The surface covered by this nanobody is a largely helical face of a DMP19 C-terminal domain-containing protein (DMP19 is a DNA mimic) from Propionibacteriaceae. Glutamates and aspartates dominate it, interspersed with alanines, valines and an arginine. All structures and binding outcomes described here are computed rather than measured.

Target sequence: MSDIDKIWNRAASGDGGEQGDEALAALLLFHGTVMNGGLVNALEVLDEEQIASAVEGYRFFGFDDAAALIVETQVELEDDADPEELEESKDGEFFDLIDDDETVYEALERKLADDPAAFAPIG

Starting nanobody: QVQLQESGGGLVQAGGSLRLSCAVSGSFSRILLMDWYRQAPGKQRELVASLYSNGTTYYADSVKGRFTITRDNAKNTVYLQMNSLKPEDTAVYYCHALARLPGGRRSFGFYWGQGTQVTVSS

The predicted pose of the binder on its target:
């Protein structure tokens, strides 16, 4: 099992304690929720702390445009935009930015290479 | 199209306080997120605090309890109150914002200020 796989699996189980581990865990929870039911659904079912932590997680891994889309969509829903009108367009925009787990795996690999101290020791 | 102007930086003794301001101007329909970053000599730029449009805040562990981010919506200005300053807080502080642009399309972007120097002497 590679170091990337160990860090990924650890974060998916809620383990690890450094900034990068927490960022990955928050991102994976949000990302999995979007993959299951869409972006608007994720914003409806997750609480504000989970959403903010996910945004910081996307920013940590260099997904600034995805983070911006999440925040913009949250604000549109706060402004009483109709969720049904947003669903299809927002899902399309999000998947144009990040369409599968491989994109996230590659970002984790780059971040681990650039800043290994951001992740708890593997062992 | 969006301009951020920081002010309030300067030299202060350890234990002292400063209040940074960031005024947002230009062509935008809404500010979605306001941040403060800092960059110390020889280090990477780091996020210090964030203020979301719904009022949710985030603080880096190194500043939690000492720094407070607030805003004045009427002035499109965000503030960073920095208390109990330490020499480690010495850095250029940058304002950063996520803004939605006008024009009937949903478009957004991140914008940076020029930075303001904060120096904390021991």

Residues are numbered sequentially along each chain, not by an antibody scheme. Each candidate carries substitutions in the binder and is compared with the reference, the best design so far, initially the starting nanobody.

The first candidate combines p.Tyr52Lys and p.Arg106Lys. In CDR2, Tyr52 lies against target Ala52, Val55 and Val71 and hydrogen-bonds to Glu56; in CDR3, Arg106 grazes target Glu72. Predicted binding is much weaker, and no reliable pose emerges. Lysine may be a poor replacement for a ring covering nonpolar residues, although the two changes cannot be separated.

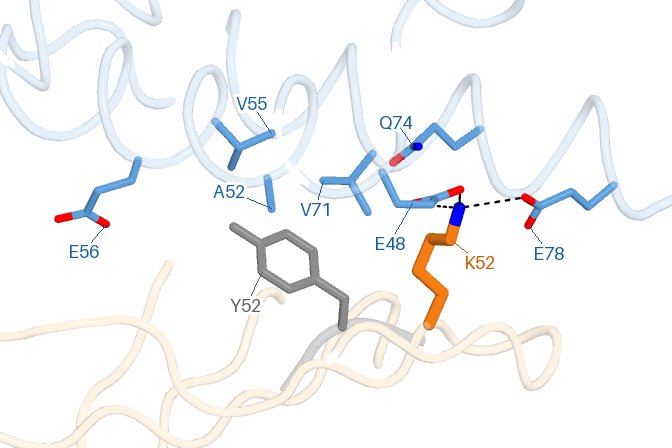
Close-up of p.Tyr52Lys near target Ala52, Val55, Glu56 and Val71, with the old side chain gray, the new one orange and target residues blue. Dashes in these pictures mark polar contacts in a single prediction; the text counts only contacts that most of the models share.

The substitution p.Tyr58Arg replaces a CDR2 ring that rests on target Glu56. Predicted binding becomes much stronger. Arg58 forms salt bridges with target Glu49 and Glu56, lies against Ala52 and hydrogen-bonds to Ser53. Nearby, binder Leu47 now touches target Glu56, while binder Tyr52 loses its hold on target Val55 and Glu56. A long, positive side chain spanning neighbouring carboxylates probably explains the gain. This candidate becomes the reference.

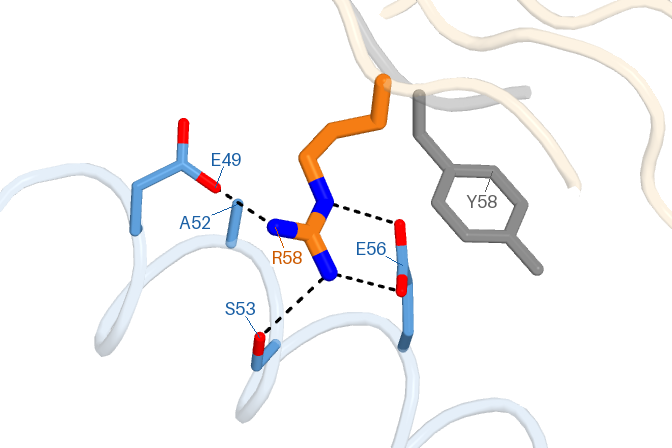
Close-up of p.Tyr58Arg with target Glu49, Ala52, Ser53 and Glu56.

In CDR1, p.Arg30Gln and p.Leu32Phe alter an arginine paired with target Asp79 and a leucine set against target Glu72 and Val75. The result is far weaker predicted binding, with no dependable placement. Loss of the charge pair, crowding by the ring, or both could be responsible.

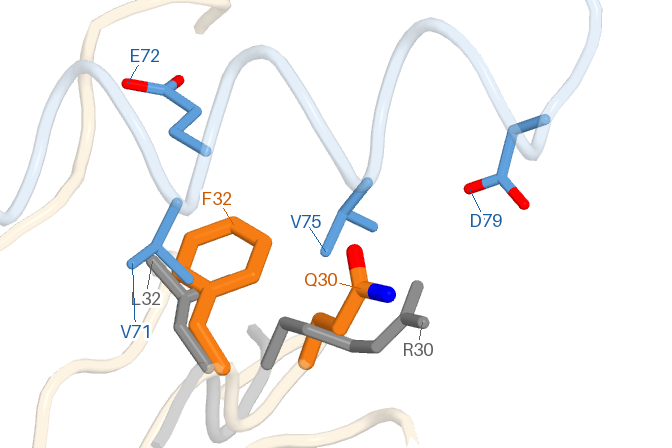
Close-up of p.Leu32Phe and p.Arg30Gln with target Val71, Glu72, Val75 and Asp79.

Another candidate carries p.Arg30Trp, p.Thr56Ala and p.Arg105Leu. Besides the Arg30 salt bridge to target Asp79, this affects the light contacts of Thr56 with target Glu48 and of Arg105 with target Glu72, Glu76 and Leu86. Predicted binding is again much weaker, and the pose is uncertain. Removing two positive charges plausibly reduces attraction to this acidic face.

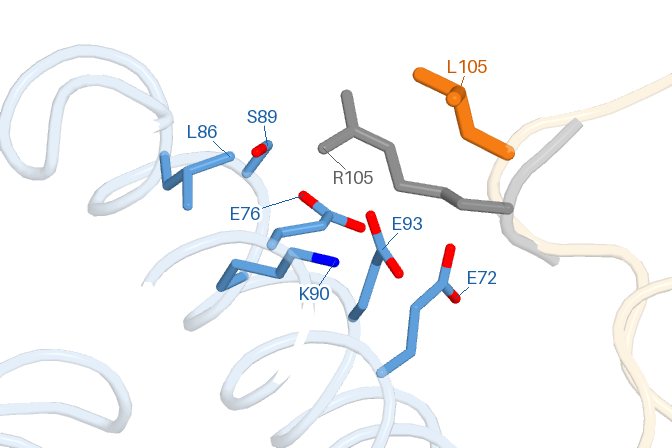
Close-up of p.Arg105Leu, overlaid on the reference pose, near target Glu72, Glu76 and Leu86.

Three arginines change in p.Arg58Ser, p.Arg100Thr and p.Arg106Lys. Arg58 bridges target Glu49 and Glu56, Arg100 pairs with target Glu72, and Arg106 leans on target Glu93. This candidate has far weaker predicted binding and no convincing pose. Serine and threonine cannot form salt bridges, a likely cause, though the share of each substitution is unknown.

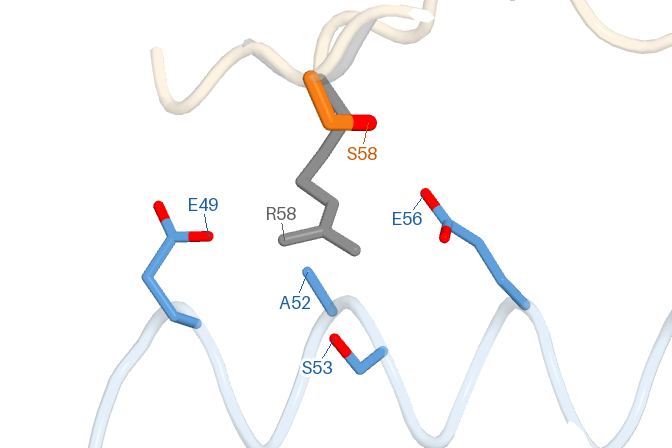
Close-up of p.Arg58Ser, overlaid on the reference pose, with target Glu49, Ala52, Ser53 and Glu56.

Next, p.Leu32Phe joins p.Arg105Asn and p.Arg106Val. Leu32 sits on target Glu72 and Val75, Arg105 skims the area around target Glu76, and Arg106 touches target Glu93. Predicted binding turns out much weaker, without a settled pose. Both candidates containing Phe32 fare poorly, which suggests limited room, but both also lose positive charge.

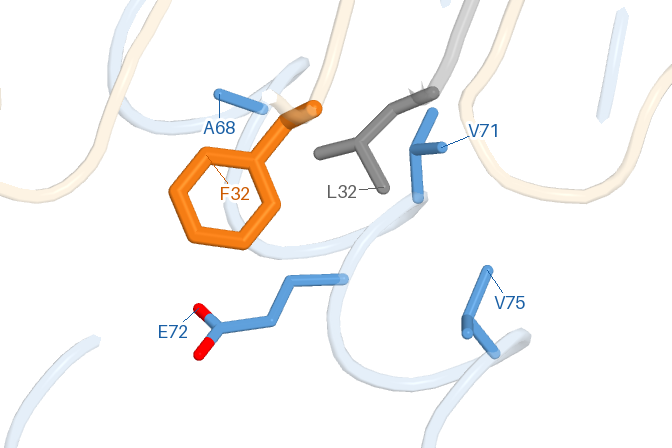
Close-up of p.Leu32Phe with target Ala68, Val71, Glu72 and Val75.

The pair p.Phe28Ile and p.Phe110Trp changes a CDR1 residue with no persistent target contact and a CDR3 ring resting on target Asp64. Predicted binding is stronger, and the candidate becomes the reference. Trp110 lies against target Arg59 and Ala68 and hydrogen-bonds to the Asp64 backbone, while binder Leu33 gains contact with target Val71. The indole, broader than a phenyl ring and able to donate a hydrogen bond, is the likelier contributor. Ile28 makes no lasting contact, but could act indirectly.

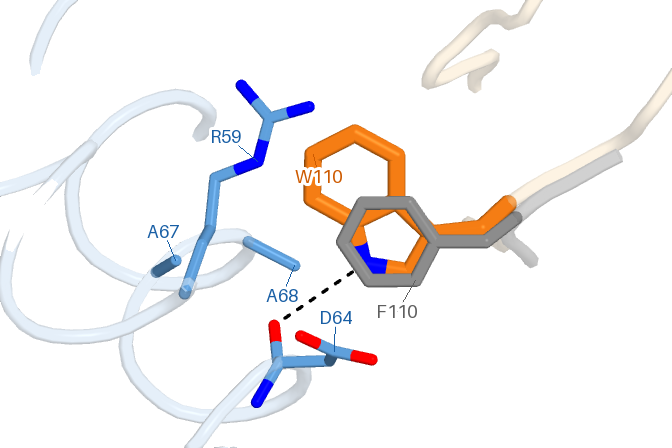
Close-up of p.Phe110Trp with target Arg59, Asp64, Ala67 and Ala68.

On its own, p.Arg100His replaces the CDR3 arginine that forms a salt bridge with target Glu72. Weaker binding is predicted. His100 still touches Glu72 but forms no charge pair, and binder Ser53 loses its hydrogen bond to target Glu78. Histidine is shorter and mostly neutral, so position 100 appears to need reach and positive charge.

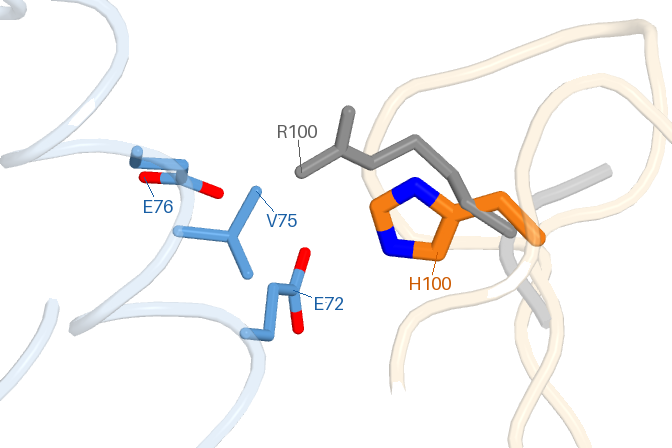
Close-up of p.Arg100His with target Glu72, Val75 and Glu76.

The substitutions p.Ser53Gly, p.Arg58Lys and p.Arg100Thr involve the binder's hydrogen bond to target Glu78 and its salt bridges to target Glu49, Glu56 and Glu72. Together they make predicted binding much weaker. Gly53 has no steady partner, Lys58 keeps the bridge to Glu49 but not Glu56, and Thr100 only brushes Glu72. Binder Asn54 and Thr56 also release target Glu48. Lysine seems to reproduce only part of what arginine's forked tip does, although the other losses may matter as much.

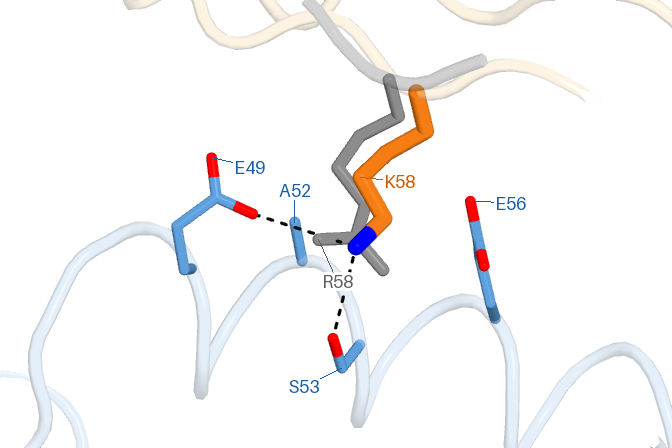
Close-up of p.Arg58Lys with target Glu49, Ala52, Ser53 and Glu56.

With p.Ser53Arg and p.Leu98Gln, the changes fall on the serine bonded to target Glu78 and a CDR3 leucine covering target Ala68 and Val71. Predicted binding is far weaker, and the model finds no trustworthy pose. Glutamine puts a polar amide over a nonpolar patch, and arginine may be too large for position 53 despite its complementary charge.

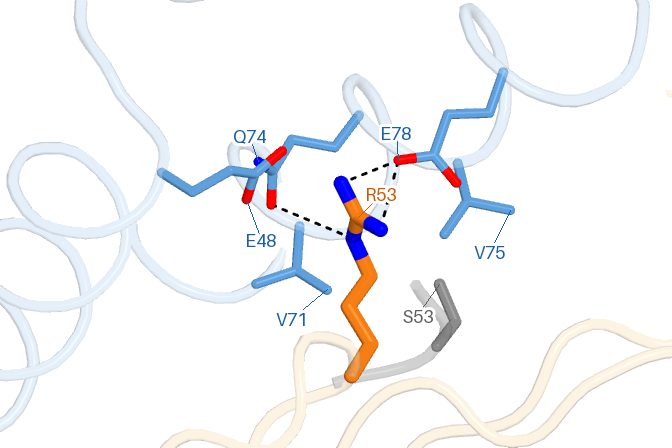
Close-up of p.Ser53Arg with target Glu48, Val71, Gln74, Val75 and Glu78.

A further candidate combines p.Arg58Tyr, p.Arg106Gly and p.Trp110Phe. In the reference, Arg58 bridges target Glu49 and Glu56, Arg106 pairs with target Glu93, and Trp110 contacts target Arg59, Asp64 and Ala68. Much weaker predicted binding follows. Tyr58 touches target Glu56 and hydrogen-bonds to Gln19, the Gly106 backbone bonds to target Glu72, and Phe110 retains only Ala68. Reversing two substitutions from earlier, stronger candidates probably accounts for the decline.

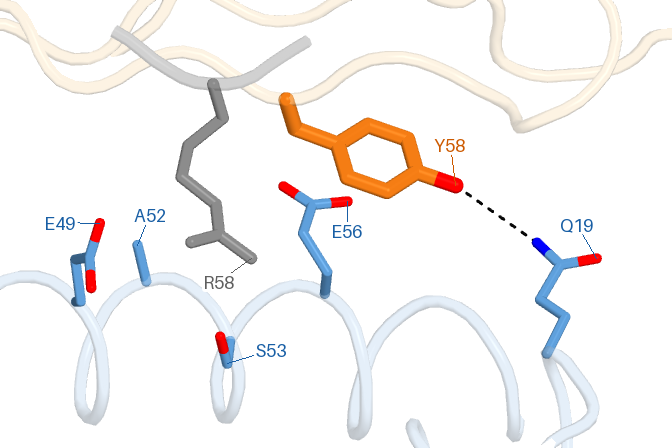
Close-up of p.Arg58Tyr with target Gln19, Glu49, Ala52, Ser53 and Glu56.

The substitution p.Gly103Thr adds a side chain at a CDR3 position with no regular target contact. Predicted binding is essentially unchanged, and the reference stays. Thr103 likewise finds no partner. The salt bridge between binder Arg106 and target Glu93 disappears, suggesting that it contributes little.

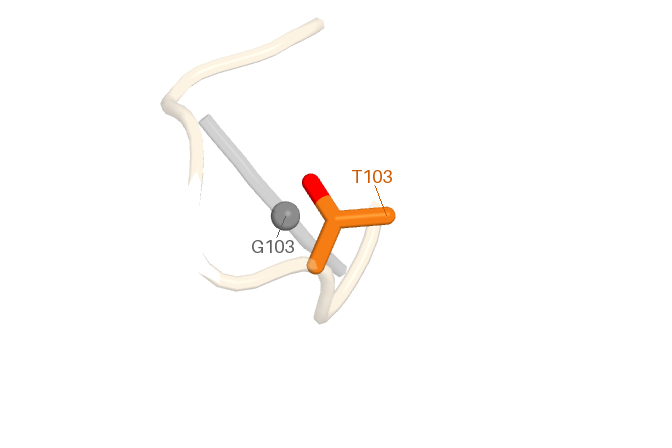
Close-up of p.Gly103Thr, with no target residue near enough to be drawn.

In p.Ser53Ala, the binder gives up the hydroxyl that hydrogen-bonds to target Glu78. Predicted binding stays about the same, so the reference is kept. Ala53 just reaches target Val75. The hydrogen bond appears dispensable, perhaps because water serves the glutamate equally well, and its loss alone is unlikely to explain the earlier Gly53 and Arg53 outcomes.

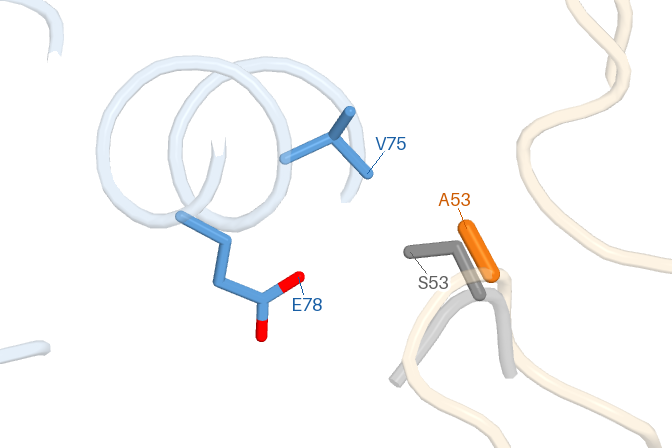
Close-up of p.Ser53Ala with target Val75 and Glu78.

The combination of p.Asp35Gln, p.Ser53Arg and p.Trp110Arg alters two residues that meet target Arg59, Asp35 by a salt bridge and Trp110 by packing, along with the serine facing target Glu78. Here predicted binding is much weaker, with no reliable pose. Arg59 loses its counter-charge and may be repelled by binder Arg110. Added positive charge is evidently not enough, even against an acidic target.

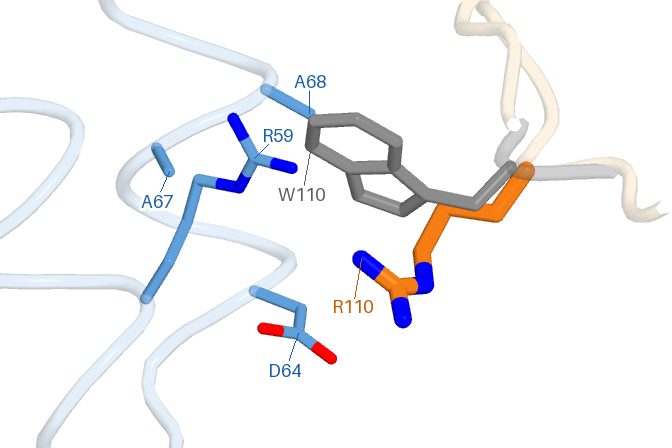
Close-up of p.Trp110Arg, overlaid on the reference pose, with target Arg59, Asp64, Ala67 and Ala68.

Within CDR3, p.Pro102Ala, p.Arg106Gly and p.Phe108Val replace a proline with no steady contact, the arginine paired with target Glu93, and a ring lying on target Ala68 and Glu72. The candidate shows stronger predicted binding and becomes the reference. Ala102 and Gly106 make no lasting contacts, Val108 touches Glu72, and binder Arg100 now bridges target Glu76 as well as Glu72. A less bulky, more flexible loop may position Arg100 better, but no single substitution can be credited.

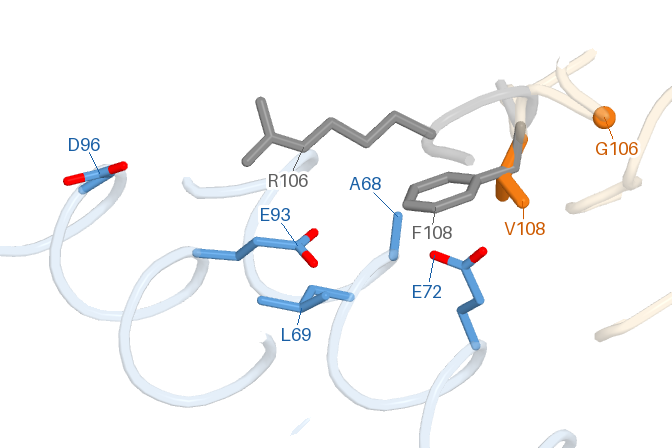
Close-up of p.Phe108Val and p.Arg106Gly with target Ala68, Glu72 and Glu93.

In CDR1, p.Leu32Val, p.Leu33Glu and p.Asp35Tyr change the leucines covering target Val71, Glu72 and Val75 and the aspartate paired with target Arg59. Predicted binding is far weaker. The nanobody adopts a different pose, with Val32 on target Glu56, Glu33 forming a salt bridge to Arg59, and Tyr35 bonding to Arg59 and touching Val71. Moving the negative charge may pull the loop away from its nonpolar seat.

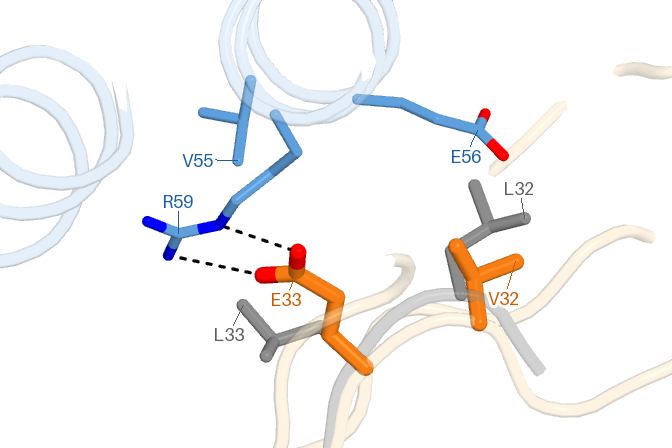
Close-up of p.Leu32Val and p.Leu33Glu, with the old binder overlaid on the new pose, near target Val55, Glu56 and Arg59.

The substitutions p.Leu32Ile and p.Asp35Glu preserve the chemical class of the leucine on target Glu72 and Val75 and of the aspartate facing target Arg59. They give much weaker predicted binding. Glu35 keeps the salt bridge, Ile32 touches Val71 and Glu72 but not Val75, and binder Tyr52 replaces Leu33 against target Val71. These modest shifts do not fully explain so large a loss, though they hint that exact length and branching matter.

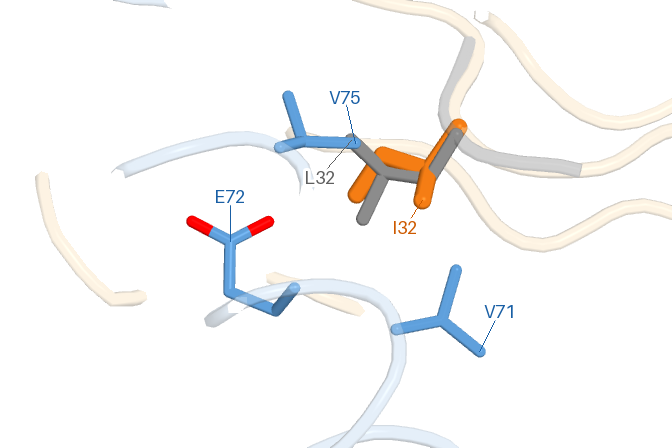
Close-up of p.Leu32Ile with target Val71, Glu72 and Val75.

Another candidate brings together p.Leu32Ile, p.Tyr52Phe and p.Ser53Ile, at binder positions that contact target Glu72 and Val75, Ala52, and Glu78, respectively. Predicted binding is much weaker, and no credible pose is found. Ile32 is shared with the preceding candidate, but bulk at position 53 or loss of the tyrosine hydroxyl could also contribute.

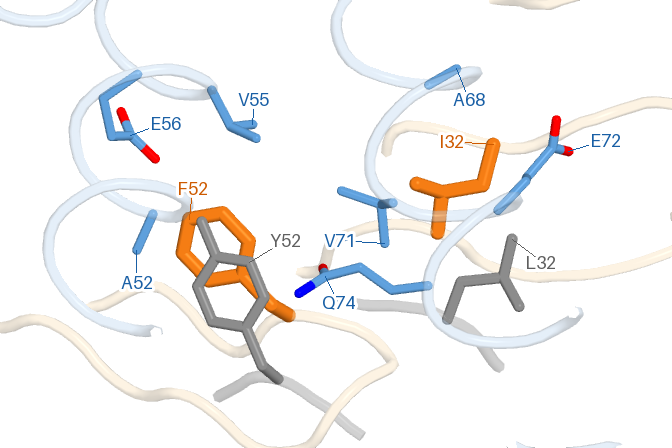
Close-up of p.Tyr52Phe and p.Leu32Ile with target Ala52, Val55, Val71 and Glu72.

The best design overall carries p.Phe28Ile, p.Tyr58Arg, p.Pro102Ala, p.Arg106Gly, p.Phe108Val and p.Phe110Trp. Its predicted binding is much stronger than that of the starting nanobody, and its interface is modelled with confidence.

Final nanobody: QVQLQESGGGLVQAGGSLRLSCAVSGSISRILLMDWYRQAPGKQRELVASLYSNGTTRYADSVKGRFTITRDNAKNTVYLQMNSLKPEDTAVYYCHALARLAGGRGSVGWYWGQGTQVTVSS

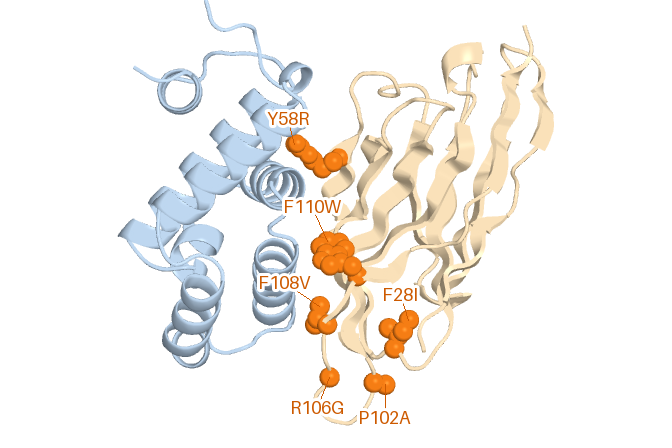
The whole final complex, with the target pale blue, the binder pale orange and side chains that differ from the start as orange spheres.

For this target, the predictions favor well-placed arginines around a nonpolar centre. The clearest cases are binder Arg58, spanning target Glu49 and Glu56, and binder Arg100, reaching target Glu72 and Glu76. Binder Arg30, facing target Asp79, has less direct support. At the centre, binder Leu32, Leu33 and Leu98 cover target Ala68, Val71 and Val75, with binder Tyr52 resting on target Ala52. Target Arg59 calls for different chemistry: the carboxylate of binder Asp35, hydrogen bonds from binder Tyr37 and His96, and the broad ring of binder Trp110.

The predictions tolerate alanine at binder position 53 and threonine at 103, and they favor the lighter CDR3 containing Ala102, Gly106 and Val108. They argue against removing the charge at 58 or 100 and, on the evidence of combined substitutions only, against bulk at 53, polar side chains at 33 or 98, arginine at 110, and even conservative changes to Leu32 and Asp35.